# Shaping a nanobody against HolC

The target is HolC, the chi subunit of DNA polymerase III from Pseudomonadota, and the binder is a 112-residue nanobody. All structures and outcomes here are model predictions, and none has been checked in the laboratory.

Target sequence: MTQIDFYTHAADKYHTACVLCAKAVERGLRVMVYTPDAATTERMDKLLWSTPAVGFIPHCRASDSLASVTPVIVDHNTDTLAHDDILLNLHTEQPLFFSRFHRLIEIVSTEENDRTAARERFRFYRDRGYEIHSHDIGNKGR

Starting nanobody: EVQLVESGGGLVQAGGSLRLSCVASGILVRETIMAWYRQPPGNERDWVATILSERTFYADSVKGRFTVSRDNAKNTLYLQMNSLEPEDTATYYCWDQVRKIWGQGTLVTVSS

The predicted pose of the binder on its target:
């Protein structure tokens, strides 16, 4: 059953996504970064290129011939799902295919619209009995 | 069994060029993610360049001076190093990301 992790109070959602990808790859896990559109896919692609934790994070699109052996897939197109370890959701709605993964990561910024959408996704998972863990990464108001 | 063998290292003066080779056996270089790393004397290994499918990626310190490529028919990874600086002195390693296999390394020394 998929374990769900919410990372809350992220000052920069996309930078947080890169840090979590780096940690997962260091543990030998593979990540699907699910984005809402091509522009966000390109933004994440650039950030993963330029935001190394200890070096380069190998990544490609879901349609790439090396997708199944690449640690990080970044895409808005979900016709092919090569990974089953971690789904990192950057979409505003719950990914319909999230239960195919061992772990789902949700990231919630400090922006009100993002928090409101995230509360809807949280309720969706909770009401269906998923195990949910929350991680406050803001450090403010602790 | 996978084996990666680097060659082409040596002594070169600053401003010079070298081409490193990494011959692979037991894998096809086109079917994996290949990279170059380097270890300066007394330091940890640093990422240099990666080739993934048709894309190439470079560390900021080498961008514009180094070029990674591969020859699929020869099953060989290359690193063309131009405008070499003394800070480029290191042992250079070939790396297969998928199998996490290192080559034995080739020493590059750049003199002033």
């Amino acid at each position: 059953m998929t374990q769900i992790d919410f990372y809350t109070h992220a000052a920069d959602k996309y930078h947080t996504a890169c840090v979590l990808c780096a940690k997962a790859v260091e543990r030998g896990l593979r990540v699907m970064v699910y984005t809402p559109d091509a522009a966000t896919t390109e933004r994440m692609d650039k950030l993963l290129w330029s935001t190394p934790a200890v070096g380069f994070i190998p990544h490609c699109r879901a349609s790439d011939s090396l997708a199944s052996v690449t640690p990080v897939i970044v895409d808005h197109n979900t016709d092919t799902l090569a990974h089953d370890d971690i789904l990192l959701n950057l979409h505003t709605e719950q990914p319909l295919f999230f239960s195919r993964f061992h772990r789902l990561i949700e990231i919630v910024s400090t922006e009100e619209n993002d928090r409101t959408a995230a509360r809807e996704r949280f309720r969706f998972y909770r009401d269906r009995g998923y195990e949910i863990h929350s991680h406050d990464i803001g450090n403010k108001g602790r | 069994e996978v084996q990666l063998v680097e060659s082409g290292g040596g002594l070169v003066q600053a401003g010079g060029s070298l081409r490193l080779s990494c011959v692979a056996s037991g894998i096809l270089v086109r079917e994996t993610i290949m990279a170059w790393y380097r270890q300066p004397p007394g330091n940890e290994r640093d990422w240099v360049a990666t080739i993934l499918s048709e894309r190439t990626f470079y560390a900021d310190s080498v961008k514009g001076r180094f070029t990674v490529s591969r020859d699929n028919a020869k099953n060989t990874l290359y690193l063309q190093m131009n405008s070499l600086e003394p800070e480029d002195t290191a042992t250079y390693y070939c790396w297969d990301q998928v199998r996490k296999i290192w080559g034995q390394g080739t020493l590059v020394t750049v003199s002033s």

Residues are numbered sequentially along each chain, without an antibody numbering scheme.

The starting design sits mainly against target loops. In the binder's CDR2, T50 touches target F56, F57 lies against target W49 and F56, and L52 rests on target P58. Binder S53 hydrogen-bonds to target D64, and binder R55 forms a salt bridge with target D45, on a helix. Outside CDR2, framework W47 meets target F56, I33 of CDR1 meets target T70, and Q97 and V98 of CDR3 meet target P58 and V69, respectively.

Each step makes one or more substitutions in the parent, the best design so far.

## 1. Will R55Y let the binder engage the target more strongly?

No, far less strongly, the model predicts. Tyrosine replaces the CDR2 arginine that pairs with target D45, and the variant has no reliable placement on the target. A neutral ring cannot form that salt bridge, which may explain the loss. The starting design remains the parent.

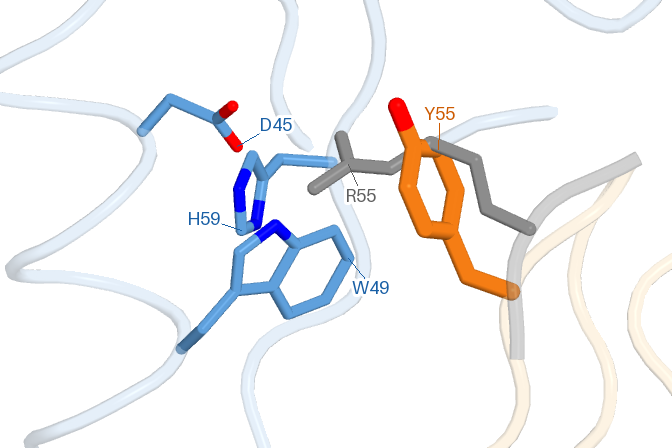
Close-up of R55Y with target D45, W49 and H59, showing the old side chain in gray, the new one in orange and target residues in blue. In every panel, a dashed line is a polar contact in that particular model; the discussion ignores those that don't recur across predictions.

## 2. What's the verdict on L52H with Y58W?

Favourable: predicted binding improves. In CDR2, H52 trades leucine's contact with target P58 for packing against target H59, C60, L66 and T70, plus hydrogen bonds to T70 and the H59 backbone. Binder Y58 only grazes target W49, whereas the larger W58 lies against it and hydrogen-bonds to it through the backbone. Binder W47 also reaches target W49, and binder F57 reaches target H59.

Either substitution could account for the gain, and both pass into the new parent.

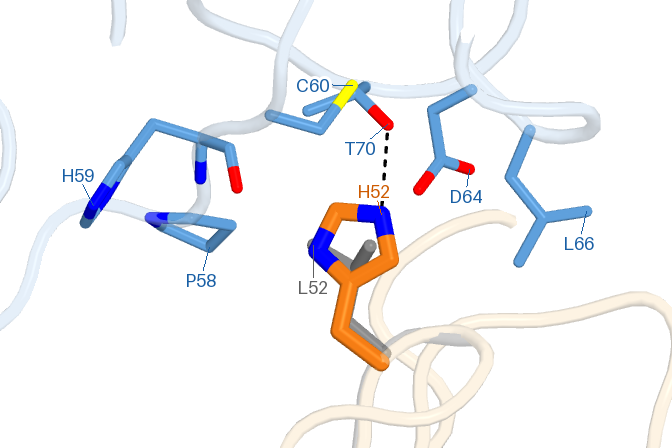
Close-up of L52H with target P58, H59, C60, D64, L66 and T70.

## 3. In which direction does R55H push binding?

Steeply downward, in the prediction. The salt-bridge partner of target D45 is replaced again, and the model cannot settle on a pose. Histidine is shorter than arginine and mostly uncharged at neutral pH, so it probably lacks both the reach and the charge. R55 stays.

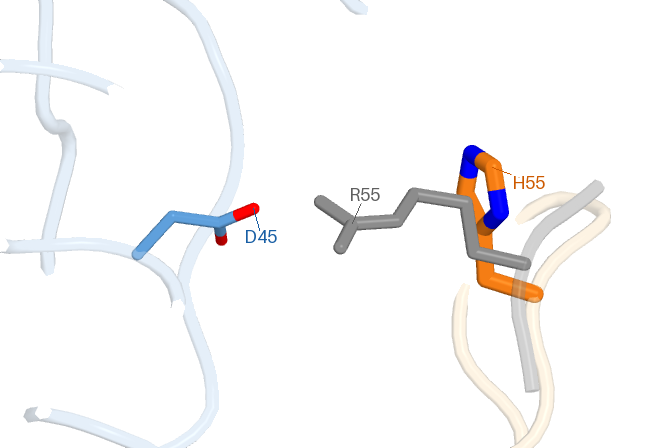
Close-up of R55H with target D45.

## 4. Would you keep the H52T variant or drop it?

Drop it; predicted binding suffers badly. The histidine's hydrogen bonds and packing along the target loop vanish, and threonine merely brushes target D64 as the binder adopts a different pose. This small, branched side chain seems too short to fill the space. The parent keeps H52.

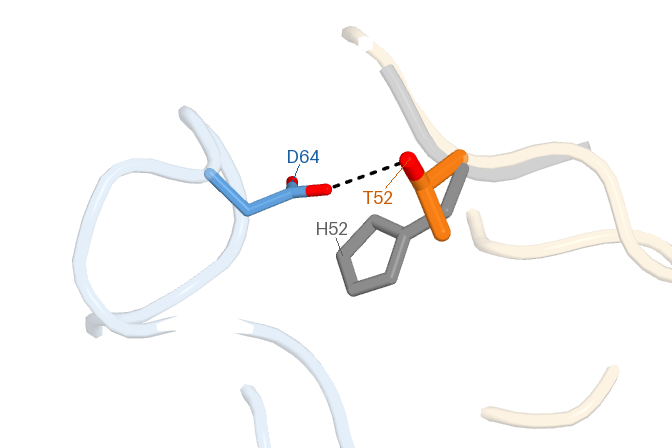
Close-up of H52T with target D64, with the old binder laid onto the new pose.

## 5. Would you expect Q97W to help this binder engage the target?

Yes, the model says it should help. In CDR3, glutamine rests on target P58, while tryptophan keeps that contact and extends to target V25 and P71. A broad aromatic ring plausibly suits these nonpolar side chains better than a polar amide does.

Binder I33 shifts from target T70 to P58, binder W47 leaves target W49, and binder H52 loses its hydrogen bond to the target H59 backbone. Despite those losses, this variant becomes the parent.

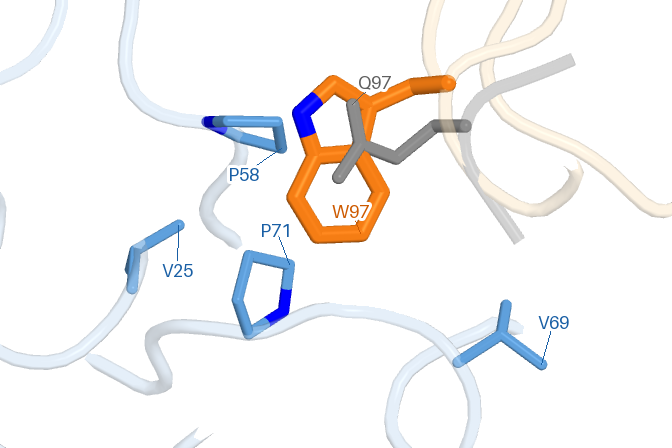
Close-up of Q97W with target V25, P58, V69 and P71.

## 6. Will H52L let the binder engage the target more strongly?

Yes, more strongly, as computed. Restoring leucine gives up the hydrogen bond to target T70 and the contact with C60, but keeps L66 and recovers P58. Binder I33 returns to target T70, and the backbone hydrogen bond between binder W58 and target W49 is in place.

With W97 present, a nonpolar fit here appears to be worth more than a hydrogen bond. This hints that W58 drove the gain in step 2, though it is never tested alone. The new parent carries L52, W58 and W97.

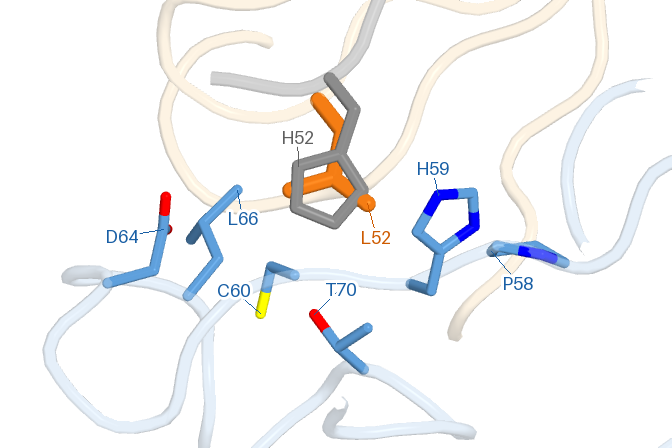
Close-up of H52L with target P58, H59, C60, D64, L66 and T70.

## 7. What's the verdict on R30T with R55Q?

Unfavourable, with much weaker predicted binding. In CDR1, position 30 only skims target L66 as either residue. In CDR2, glutamine removes a positive charge lying near target R61, but also gives up the salt bridge and hardly reaches target D45. The substitutions are not separated, although steps 1 and 3 make R55Q the likelier cause. Neither is kept.

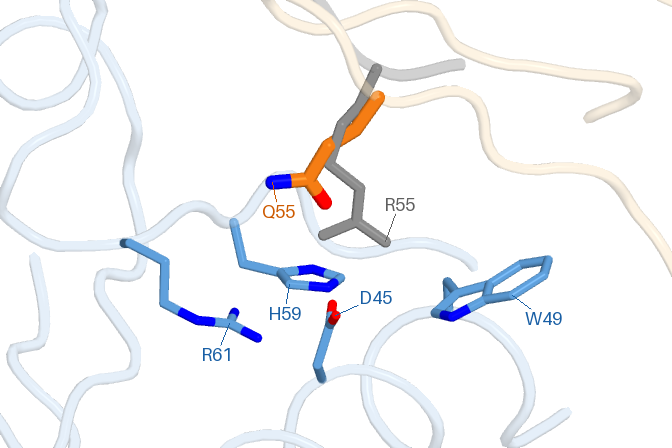
Close-up of R55Q with target D45, W49, H59 and R61.

## 8. In which direction does E31D push binding?

Nowhere much; predicted binding stays put. Both acidic side chains make only glancing contact with target L66 and V69, so shortening this CDR1 residue probably disturbs little. The parent retains E31.

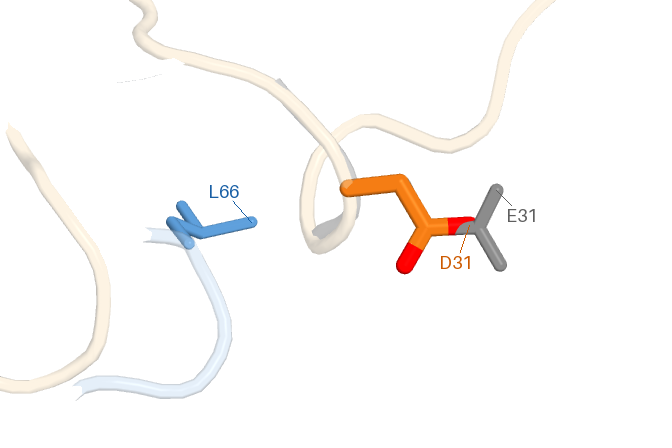
Close-up of E31D with target L66.

## 9. Would you keep the variant with S53R and W58I or drop it?

Drop it; computed binding falls sharply. These CDR2 substitutions replace the serine that hydrogen-bonds to target D64 and the tryptophan that lies on target W49, and no convincing pose emerges. Arginine could in principle pair with D64 but may be too bulky, while isoleucine lacks a broad ring face. The blame cannot be divided, and the parent stands.

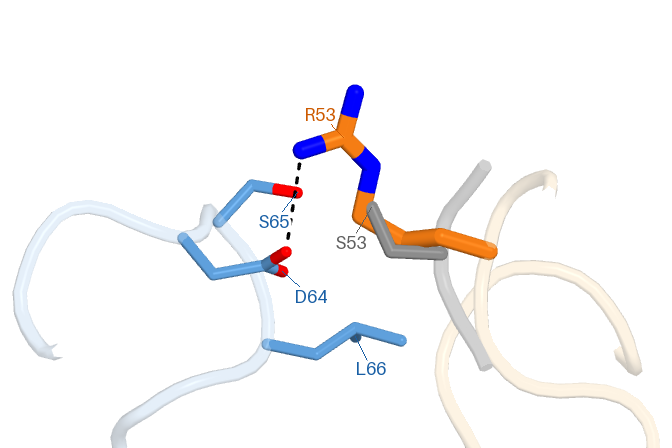
Close-up of S53R with target D64, S65 and L66.

## 10. Would you expect V98I to help this binder engage the target?

No, modelled engagement seems unaffected. Valine and isoleucine at this CDR3 position both sit against target V69, and the extra carbon finds no new partner. Either appears adequate, and V98 stays.

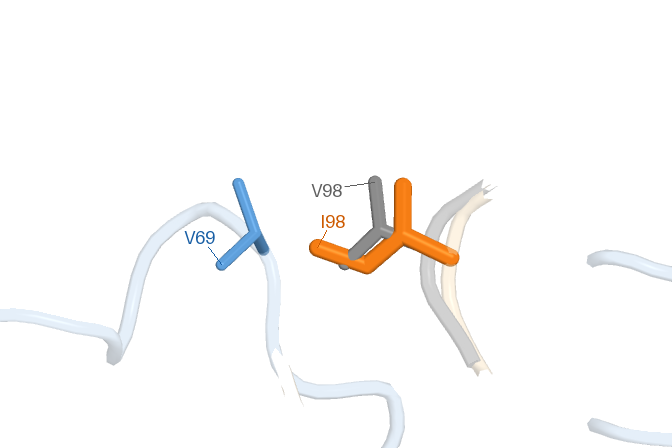
Close-up of V98I with target V69.

## 11. Will F57H let the binder engage the target more strongly?

No, it is predicted to engage much less strongly. Phenylalanine in CDR2 spans target W49, F56 and H59, whereas histidine keeps only W49. Next door, binder W58 loses both its packing and its backbone hydrogen bond with target W49. The smaller, more polar ring seems a poor match for this aromatic cluster, so F57 is retained.

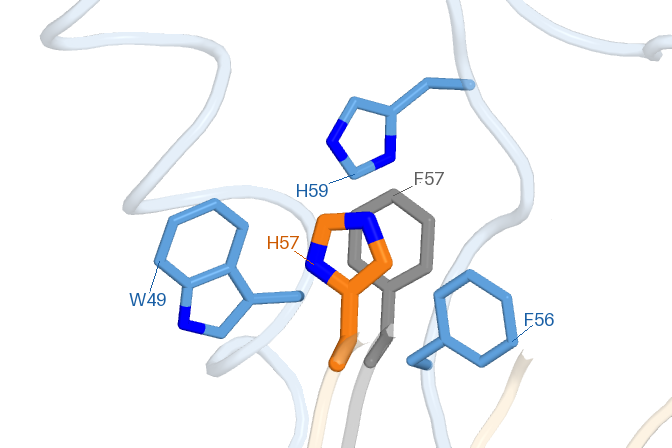
Close-up of F57H with target W49, F56 and H59.

## 12. What's the verdict on R55Y in the current parent?

Strongly unfavourable for predicted binding, as in step 1. Tyrosine escapes the like-charge encounter with target R61 but forfeits the D45 salt bridge and only brushes target D64. Binder W58 also loses its hold on target W49. The added tryptophans apparently cannot compensate for the missing arginine, and the parent is unchanged.

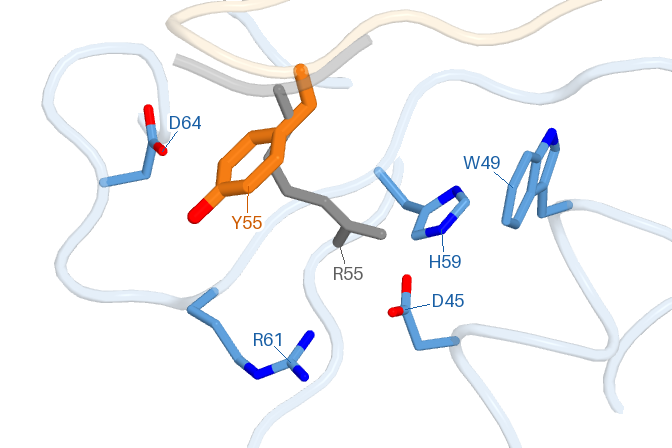
Close-up of R55Y with target D45, W49, H59, R61 and D64.

## 13. In which direction do L52Y and F57I push binding?

Far downward, by the model's estimate. In the parent, these CDR2 residues cover target P58 and L66 and the W49, F56 and H59 cluster, but the variant cannot be placed with confidence. Tyrosine may crowd the loop, and isoleucine may cover the aromatic rings poorly. Either or both could be responsible, and neither goes forward.

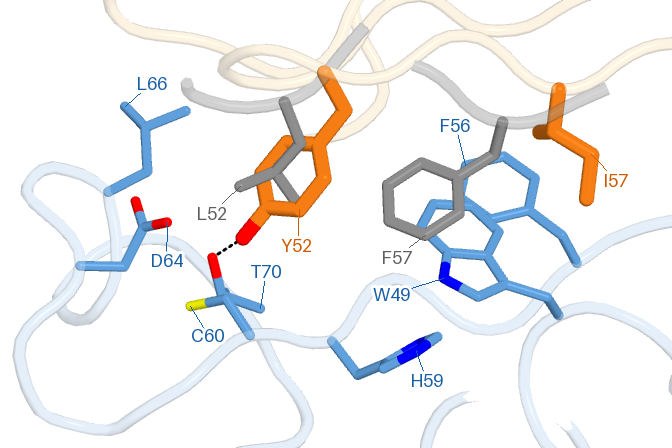
Close-up of L52Y and F57I with target W49, F56, H59, C60, D64, L66 and T70.

## 14. Would you keep the I33L variant or drop it?

Drop it; predicted binding suffers. In CDR1, isoleucine touches target P58 and T70, while leucine touches V69 and T70. Binder L52 also leaves target P58, and binder W58 loses its backbone hydrogen bond to target W49. The two side chains are isomers, so the position of the branch probably matters. I33 stays.

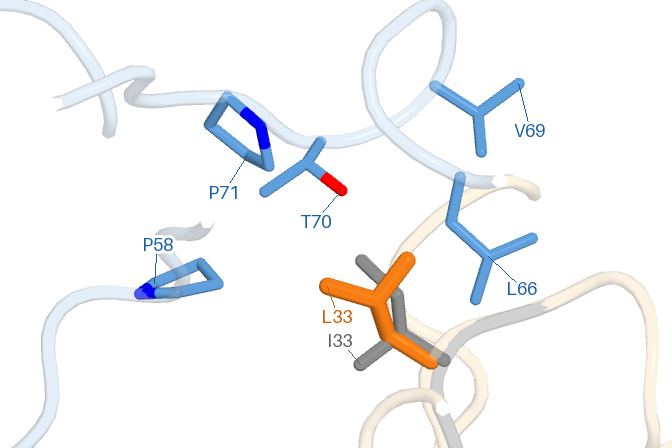
Close-up of I33L with target P58, L66, V69, T70 and P71.

## 15. Would you expect L52D to help this binder engage the target?

No, the model says it should greatly hinder engagement. Aspartate gives up leucine's packing against target P58 and L66 and only grazes H59 and L66. Binder W97 swaps target P71 for F56, and binder W58 loses its backbone hydrogen bond to target W49. A short, charged side chain is probably costly beside these nonpolar residues. The parent keeps L52.

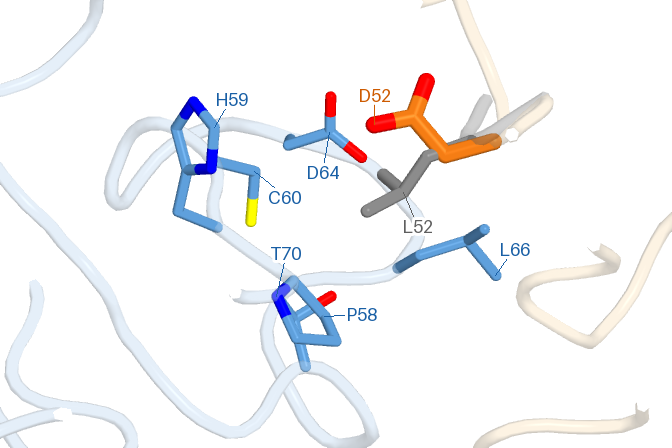
Close-up of L52D with target P58, H59, C60, D64, L66 and T70.

## The resulting design

The best design is the parent from step 6, which differs from the start by Y58W and Q97W. Its predicted binding is far better, and the model is confident about its interface.

Final nanobody: EVQLVESGGGLVQAGGSLRLSCVASGILVRETIMAWYRQPPGNERDWVATILSERTFWADSVKGRFTVSRDNAKNTLYLQMNSLEPEDTATYYCWDWVRKIWGQGTLVTVSS

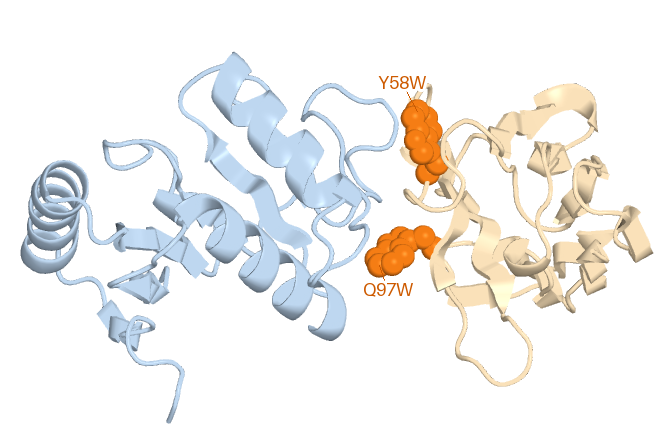
The whole final complex, with the target in pale blue, the binder in pale orange and side chains that differ from the start as orange spheres.

## What does this target want from a binder?

The predictions favor a long, positive side chain facing target D45, supplied by binder R55 even with target R61 nearby. They also favor aromatic cover: binder F57 across target W49, F56 and H59, W97 against target P58 and P71, and probably W58 against target W49.

Target P58 appears to suit closely fitted nonpolar neighbours, with binder L52 also reaching L66 and binder I33 also reaching T70. Binder S53 supplies a hydrogen bond to target D64, though its value is not isolated, and W47 and T50 touch target F56 but are never varied. Conservative changes at binder positions 31 and 98 make little difference.

The predictions argue against uncharged replacements for binder R55, short polar or acidic residues at 52, histidine at 57 and leucine at 33.